User: What is the target?

Expert: It is transcription elongation factor 1 homolog, from Euteleosteomorpha, or possibly one domain of it. The binder is a nanobody.

User: Here are the sequences.

Target: KAHEPTHSMGRRKSKRKPPPKKKLTGNLDTQFTCPFCNHEKSCDVKMERTRNTGIISCTVCLEEFQTPITYLSEPVDVYSDWIDACEAANQ

Starting nanobody: EVQLVESGGGLVQAGGSLRLSCVASGIDANLDKVAWYRQPPGNERDWVATIKDEEKRYADSVKGRFTVSRDNAKNTLYLQMNSLEPEDTATYYCWDMSNPIWGQGTLVTVSS

Structure prediction before any mutation:
Amino acid sequence: KAHEPTHSMGRRKSKRKPPPKKKLTGNLDTQFTCPFCNHEKSCDVKMERTRNTGIISCTVCLEEFQTPITYLSEPVDVYSDWIDACEAANQ
Amino acid sequence: EVQLVESGGGLVQAGGSLRLSCVASGIDANLDKVAWYRQPPGNERDWVATIKDEEKRYADSVKGRFTVSRDNAKNTLYLQMNSLEPEDTATYYCWDMSNPIWGQGTLVTVSS
Repeated sequence: KAHEPTHSMGRRKSKRKPPPKKKLTGNLDTQFTCPFCNHEKSCDVKMERTRNTGIISCTVCLEEFQTPITYLSEPVDVYSDWIDACEAANQ
Repeated sequence: EVQLVESGGGLVQAGGSLRLSCVASGIDANLDKVAWYRQPPGNERDWVATIKDEEKRYADSVKGRFTVSRDNAKNTLYLQMNSLEPEDTATYYCWDMSNPIWGQGTLVTVSS
């Protein structure tokens, strides 16, 4: 619900987080915008590789989607599938 | 196959109230994961409210004025809209996340 006040920070302070090696899509888990509510950085992707299933959901409007994945799939592929499904549903 | 039929739309004056209904039918019809959306004339479809299991969420523009609810015995989803404003004018759709299809929608027009 209500969280601590938002910090307007452009950079992290003294964190031991390794910098991203590459700017591959999907490396930052909150970069996706929900296609239903348009809230930025709101989608969580869960890669259940043992079930060959990717699950994406919005933390704001709670919309969800799941799609088959392979060993080589990445979170951005799940998001792309979701966008494609939304476009198909709107036809 | 699941079918969704919205109803209850109409013309209402600003400040008024209206209750929309969405009846789900079909073999696997249920209302565990459902939402309301609206499409203002000439604009994109916007999320309004979600009821997912026991959790309700609302778009900022309708919080405090709209209430989503459901009656599982009637397989019906409701949207109570109070303190209506001209900006609420839109075609309202219900959406079933488990069976992703859109209904025809029901038009709500709010006049000043």

Where is the site?

Expert: On the target, it spans loop residues Phe36 to Asn38 and Thr59 to Cys61, a strand from Leu62 to Phe65, and a helical face between Trp82 and Asn90. Numbering is sequential along each chain, not an antibody scheme. All structures and outcomes here are computed predictions, with nothing measured in a lab.

User: What does the first trial, A35V+R57V, do to the nanobody?

Expert: Ala35 in CDR1 has no steady contact. Arg57 in CDR2 hydrogen-bonds to the target's Thr59 and Val60 backbone and rests on Leu62. The predicted loss is large, with no reliable pose. Valine cannot make arginine's bonds, but either change could be responsible.

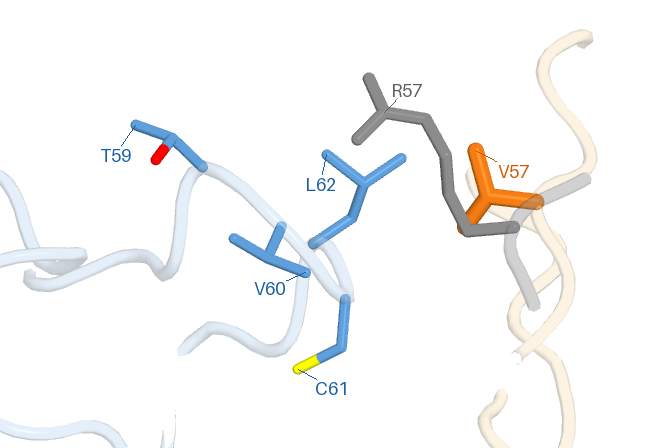
R57V beside target Thr59 to Leu62, with the old side chain gray, the new one orange and the target's residues blue. The close-ups each come from a single predicted structure, whose polar contacts are dashed; the description keeps to bonds found in a majority of the models.

User: And K56L, in CDR2?

Expert: Lys56 makes no lasting contact with the target. The modelled interaction gets stronger, and this becomes the best design so far. Leucine makes no lasting contact either, so the interface offers no explanation.

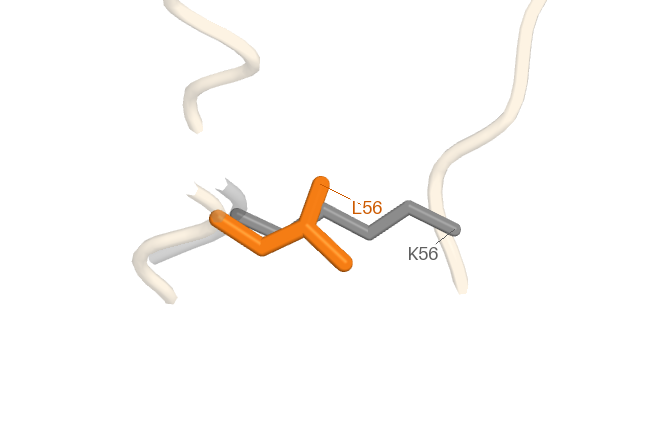
K56L, with no target residue close enough to draw.

User: With Leu56 kept, what about M97N?

Expert: Met97 in CDR3 lies against the target's Leu62 and Glu63. The variant comes out far behind in the prediction and cannot be placed with confidence. This design may depend on packing that the shorter, polar asparagine cannot supply.

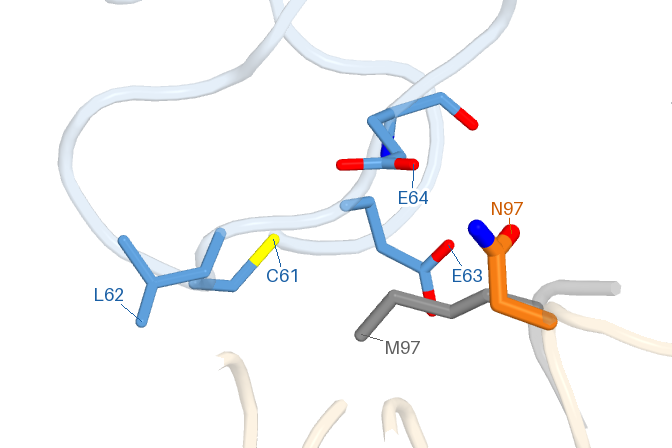
M97N overlaid on the earlier pose, near target Cys61 to Glu64.

User: What does V34A do?

Expert: Val34 in CDR1 has no steady target contact. The change brings a predicted loss. Alanine makes no contact either, but the binder's Lys33 stops packing against target Glu64, while its Thr50 gains contact with Cys61. Valine may help position the neighbouring lysine.

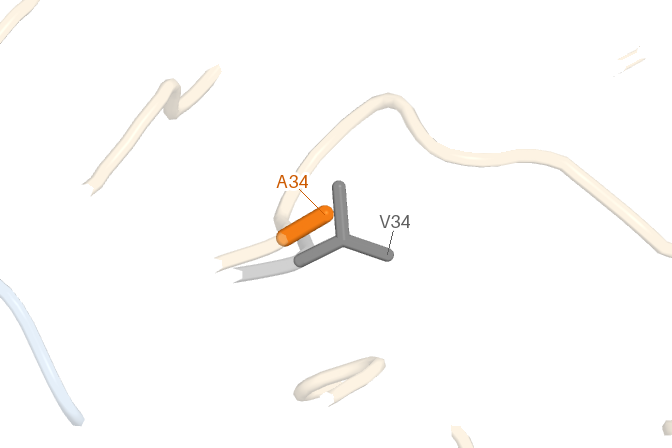
V34A, with no target residue within drawing range.

User: How does K52A fare?

Expert: Lys52 in CDR2 forms a salt bridge with the target's Glu64, hydrogen-bonds to the Leu62 backbone and leans on both residues. The modelled interaction gets much weaker, leaving no dependable pose. Alanine probably lacks both the reach and the charge needed.

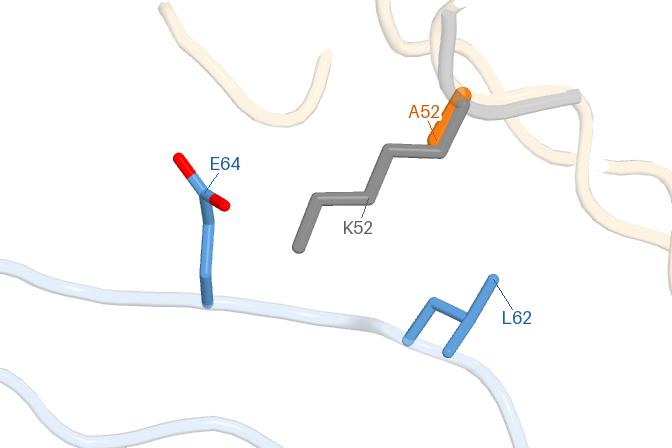
K52A overlaid on the earlier pose, near target Leu62 and Glu64.

User: What about R57I?

Expert: In the best design so far, Arg57 rests on the target's Leu62. The prediction shows a large loss and no convincing placement. Hydrophobic contact alone seems insufficient; arginine's length and ability to donate hydrogen bonds may matter.

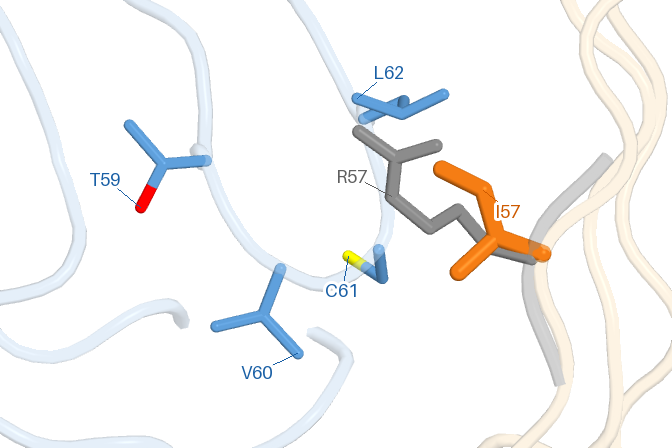
R57I overlaid on the earlier pose, near target Thr59 to Leu62.

User: And T50I+W95Y?

Expert: Thr50 in CDR2 hydrogen-bonds to the target's Cys61 backbone and touches Leu62. Trp95 in CDR3 sits against Phe36 and hydrogen-bonds to Glu63. The pair falls far behind in the prediction, without a trustworthy pose. Losing the hydroxyl or reshaping the ring could each be the cause.

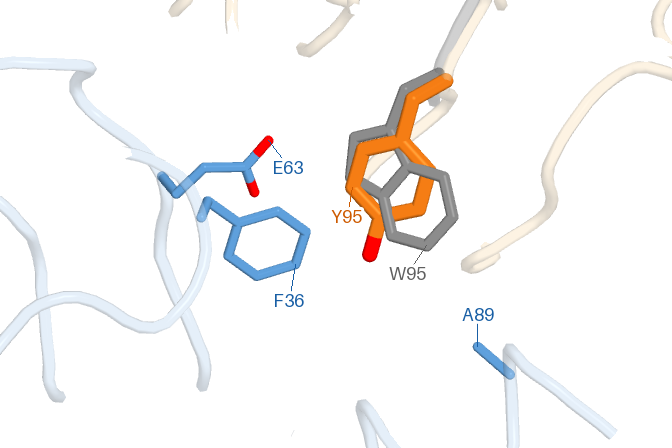
W95Y overlaid on the earlier pose, near target Phe36, Glu63 and Ala89.

User: What happens with K52D?

Expert: This replaces the lysine that pairs with the target's Glu64 and bonds to Leu62. A large predicted loss follows, and the pose is uncertain. Aspartate is short and would bring negative charge toward a glutamate, which fits a need for a long, positive side chain.

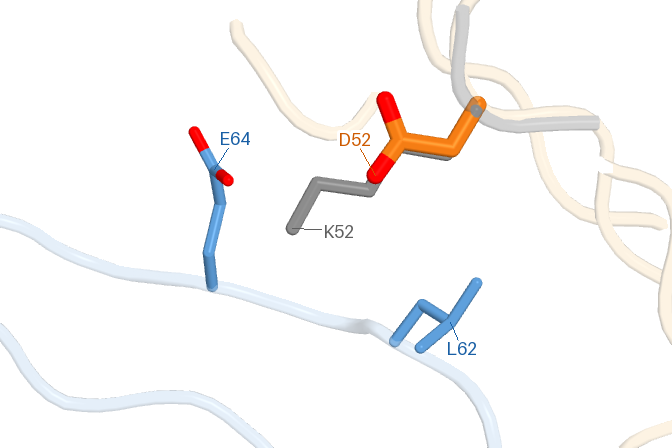
K52D overlaid on the earlier pose, near target Leu62 and Glu64.

User: How about T50Y?

Expert: Thr50 supplies that hydrogen bond to the target's Cys61 backbone. With tyrosine, the modelled interaction is far weaker and no clear pose emerges. Its hydroxyl sits at the end of a bulky ring, probably too far out to make the same bond.

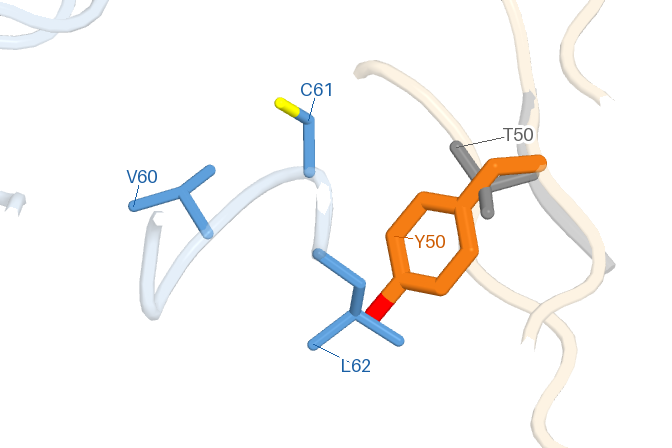
T50Y overlaid on the earlier pose, near target Val60, Cys61 and Leu62.

User: What does K33R+R57V give?

Expert: Lys33 in CDR1 lies against the target's Glu64 and forms a salt bridge with it, while Arg57 touches Leu62. The result is a large predicted loss, with no reliable placement. Position 33 keeps its charge, and isoleucine already fared poorly at 57, so Val57 is a suspect, though it is not isolated.

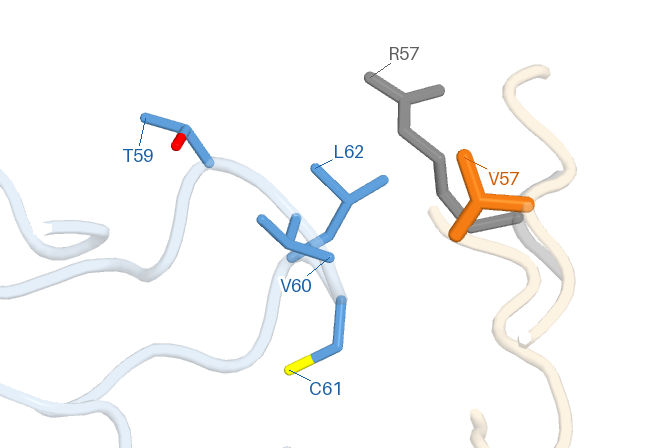
R57V beside target Thr59 to Leu62.

User: And K33Y?

Expert: This changes only the lysine at 33, a partner of target Glu64. It comes out far behind in the prediction, lacking a credible pose. Tyrosine cannot form the salt bridge, which suggests Glu64 favors having both lysines nearby.

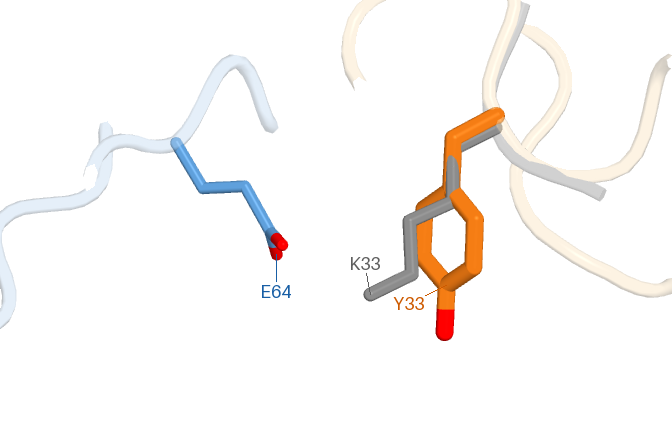
K33Y overlaid on the earlier pose, near target Glu64.

User: What about T50L?

Expert: Thr50, again, meets the target's Cys61 and Leu62. The modelled interaction weakens sharply, and the binder has no settled position. Like isoleucine and tyrosine, leucine is larger and lacks a hydroxyl near the backbone, so this spot appears to suit something small and polar.

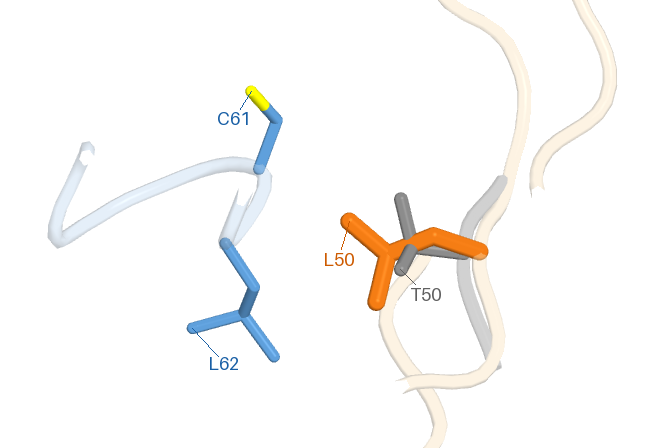
T50L overlaid on the earlier pose, near target Cys61 and Leu62.

User: How does P100F do?

Expert: Pro100 in CDR3 only grazes the target's Ala89. The predicted gain is large, making this the best design so far. Phenylalanine nestles against target Phe65, Trp82, Ala85, Cys86 and Ala89, apparently covering a hydrophobic patch between strand and helix that proline could hardly reach. The binder's Trp95 also gains contact with Ala89, and its Trp102 with Phe36.

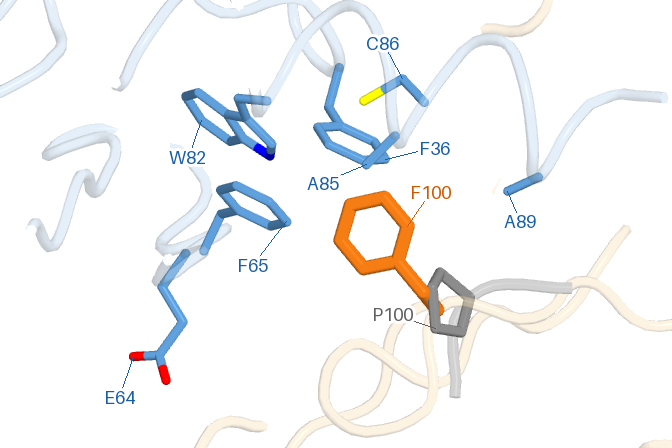
P100F among target Phe36, Phe65, Trp82, Ala85, Cys86 and Ala89.

User: With Phe100 kept, what does D28G do?

Expert: Asp28 in CDR1 has no steady target contact. The prediction is essentially unchanged, so the change is not kept. Glycine also stays clear of the target. The binder's Trp102 loses its contacts with target Phe36 and Ala89, at no evident cost.

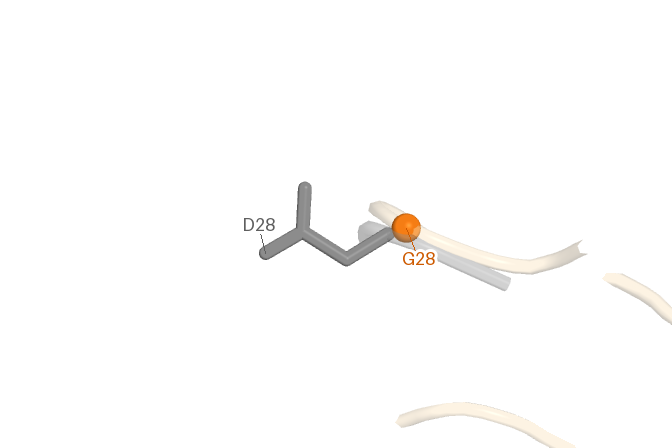
D28G, with no target residue near enough to draw.

User: And A35V alone?

Expert: Ala35 now just brushes the target's Glu63. The variant lands far behind in the prediction. Valine brushes Glu63 too, and the binder's Thr50 gains contact with Cys61, so the contacts don't explain the loss. Crowding is possible, and this change may have contributed in the first trial.

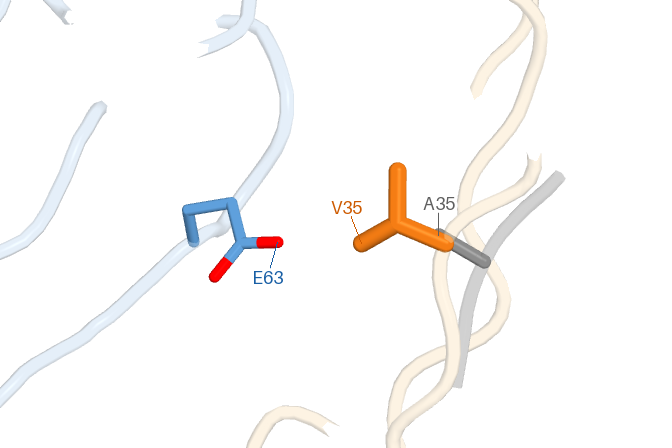
A35V beside target Glu63.

User: What about F100G?

Expert: Phe100 covers the target's Phe65 and four helix residues. The modelled interaction gets far weaker, with no dependable pose. Glycine leaves that patch bare and may loosen CDR3, supporting the idea that the ring is an anchor.

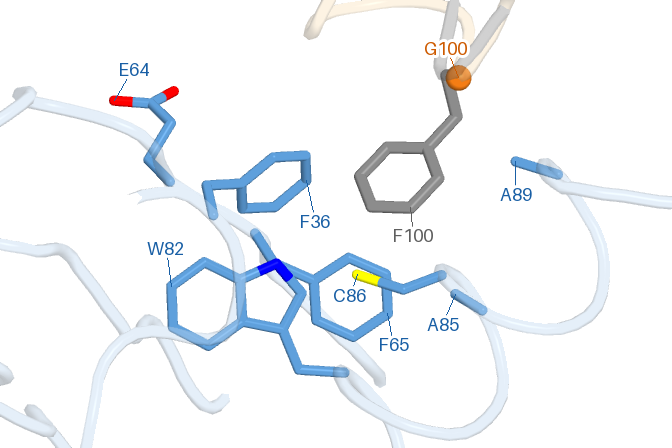
F100G overlaid on the earlier pose, near target Phe65, Trp82, Ala85, Cys86 and Ala89.

User: What happens with D28G+M97N?

Expert: Asp28 has no lasting contact, and Met97 lies on the target's Leu62 and Glu63. Together the changes come out ahead in the prediction, and both join the best design so far. Gly28 makes no contact, while Asn97 hydrogen-bonds to the target's Glu64 backbone. The binder's Lys52 loses its Leu62 hydrogen bond and Glu64 packing but keeps the salt bridge, and its Trp102 leaves Phe36.

D28G alone was neutral, which points toward Asn97, although the two could cooperate. M97N was a large predicted loss earlier; perhaps Phe100 now anchors CDR3 enough to trade packing for a hydrogen bond.

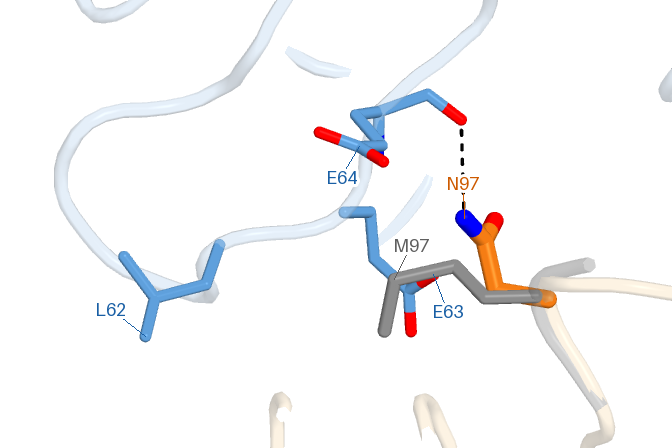
M97N beside target Leu62, Glu63 and Glu64.

User: And K52L+F100Y?

Expert: Lys52 touches the target's Leu62 and pairs with Glu64, while Phe100 contacts Phe65, Ala85 and Cys86. There is a large predicted loss and no trustworthy pose. Removing the charge fits the earlier results at 52, but a hydroxyl might also suit the hydrophobic patch poorly. The two effects cannot be separated.

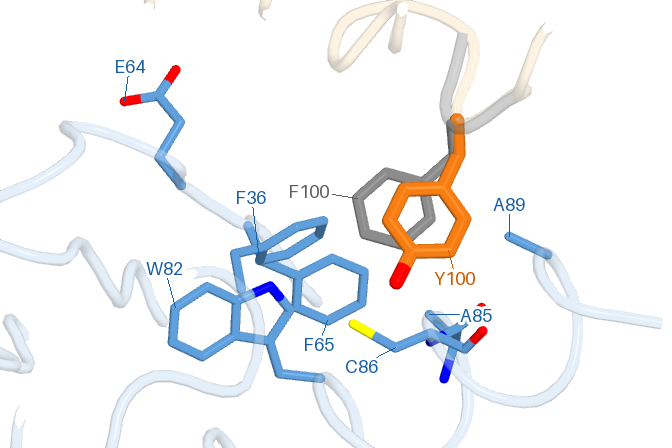
F100Y overlaid on the earlier pose, near target Phe65, Trp82, Ala85, Cys86 and Ala89.

User: Which design is best overall?

Expert: The one carrying D28G+K56L+M97N+P100F. It comes out far ahead of the start in the prediction, with a confidently modelled interface.

Final nanobody: EVQLVESGGGLVQAGGSLRLSCVASGIGANLDKVAWYRQPPGNERDWVATIKDEELRYADSVKGRFTVSRDNAKNTLYLQMNSLEPEDTATYYCWDNSNFIWGQGTLVTVSS

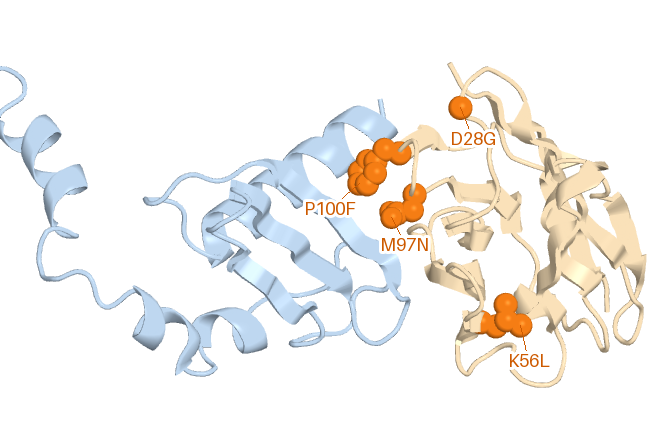
The final complex, with the target pale blue, the binder pale orange and the changed side chains as orange spheres.

User: What does this target want from a binder?

Expert: The predictions favor phenylalanine at binder position 100, against the target's hydrophobic patch around Phe65, Ala85 and Cys86. They also favor lysines at 33 and 52 for target Glu64, a small hydroxyl side chain at 50 for the Cys61 backbone, and arginine at 57 for the Thr59 and Val60 backbone. Asparagine at 97 is favored only in the design that also has Phe100 and Gly28. Leucine at 56 helps for unclear reasons.

The binder's Tyr37 and Trp95 meet target Phe36 and Glu63, its Trp47 covers Cys37, Val60 and Cys61, and its Trp102 bonds to Asn90, though none is changed alone. The predictions argue against removing either lysine's charge, adding bulk at 35 or 50, shrinking 34 or 100, and putting short, branched side chains at 57.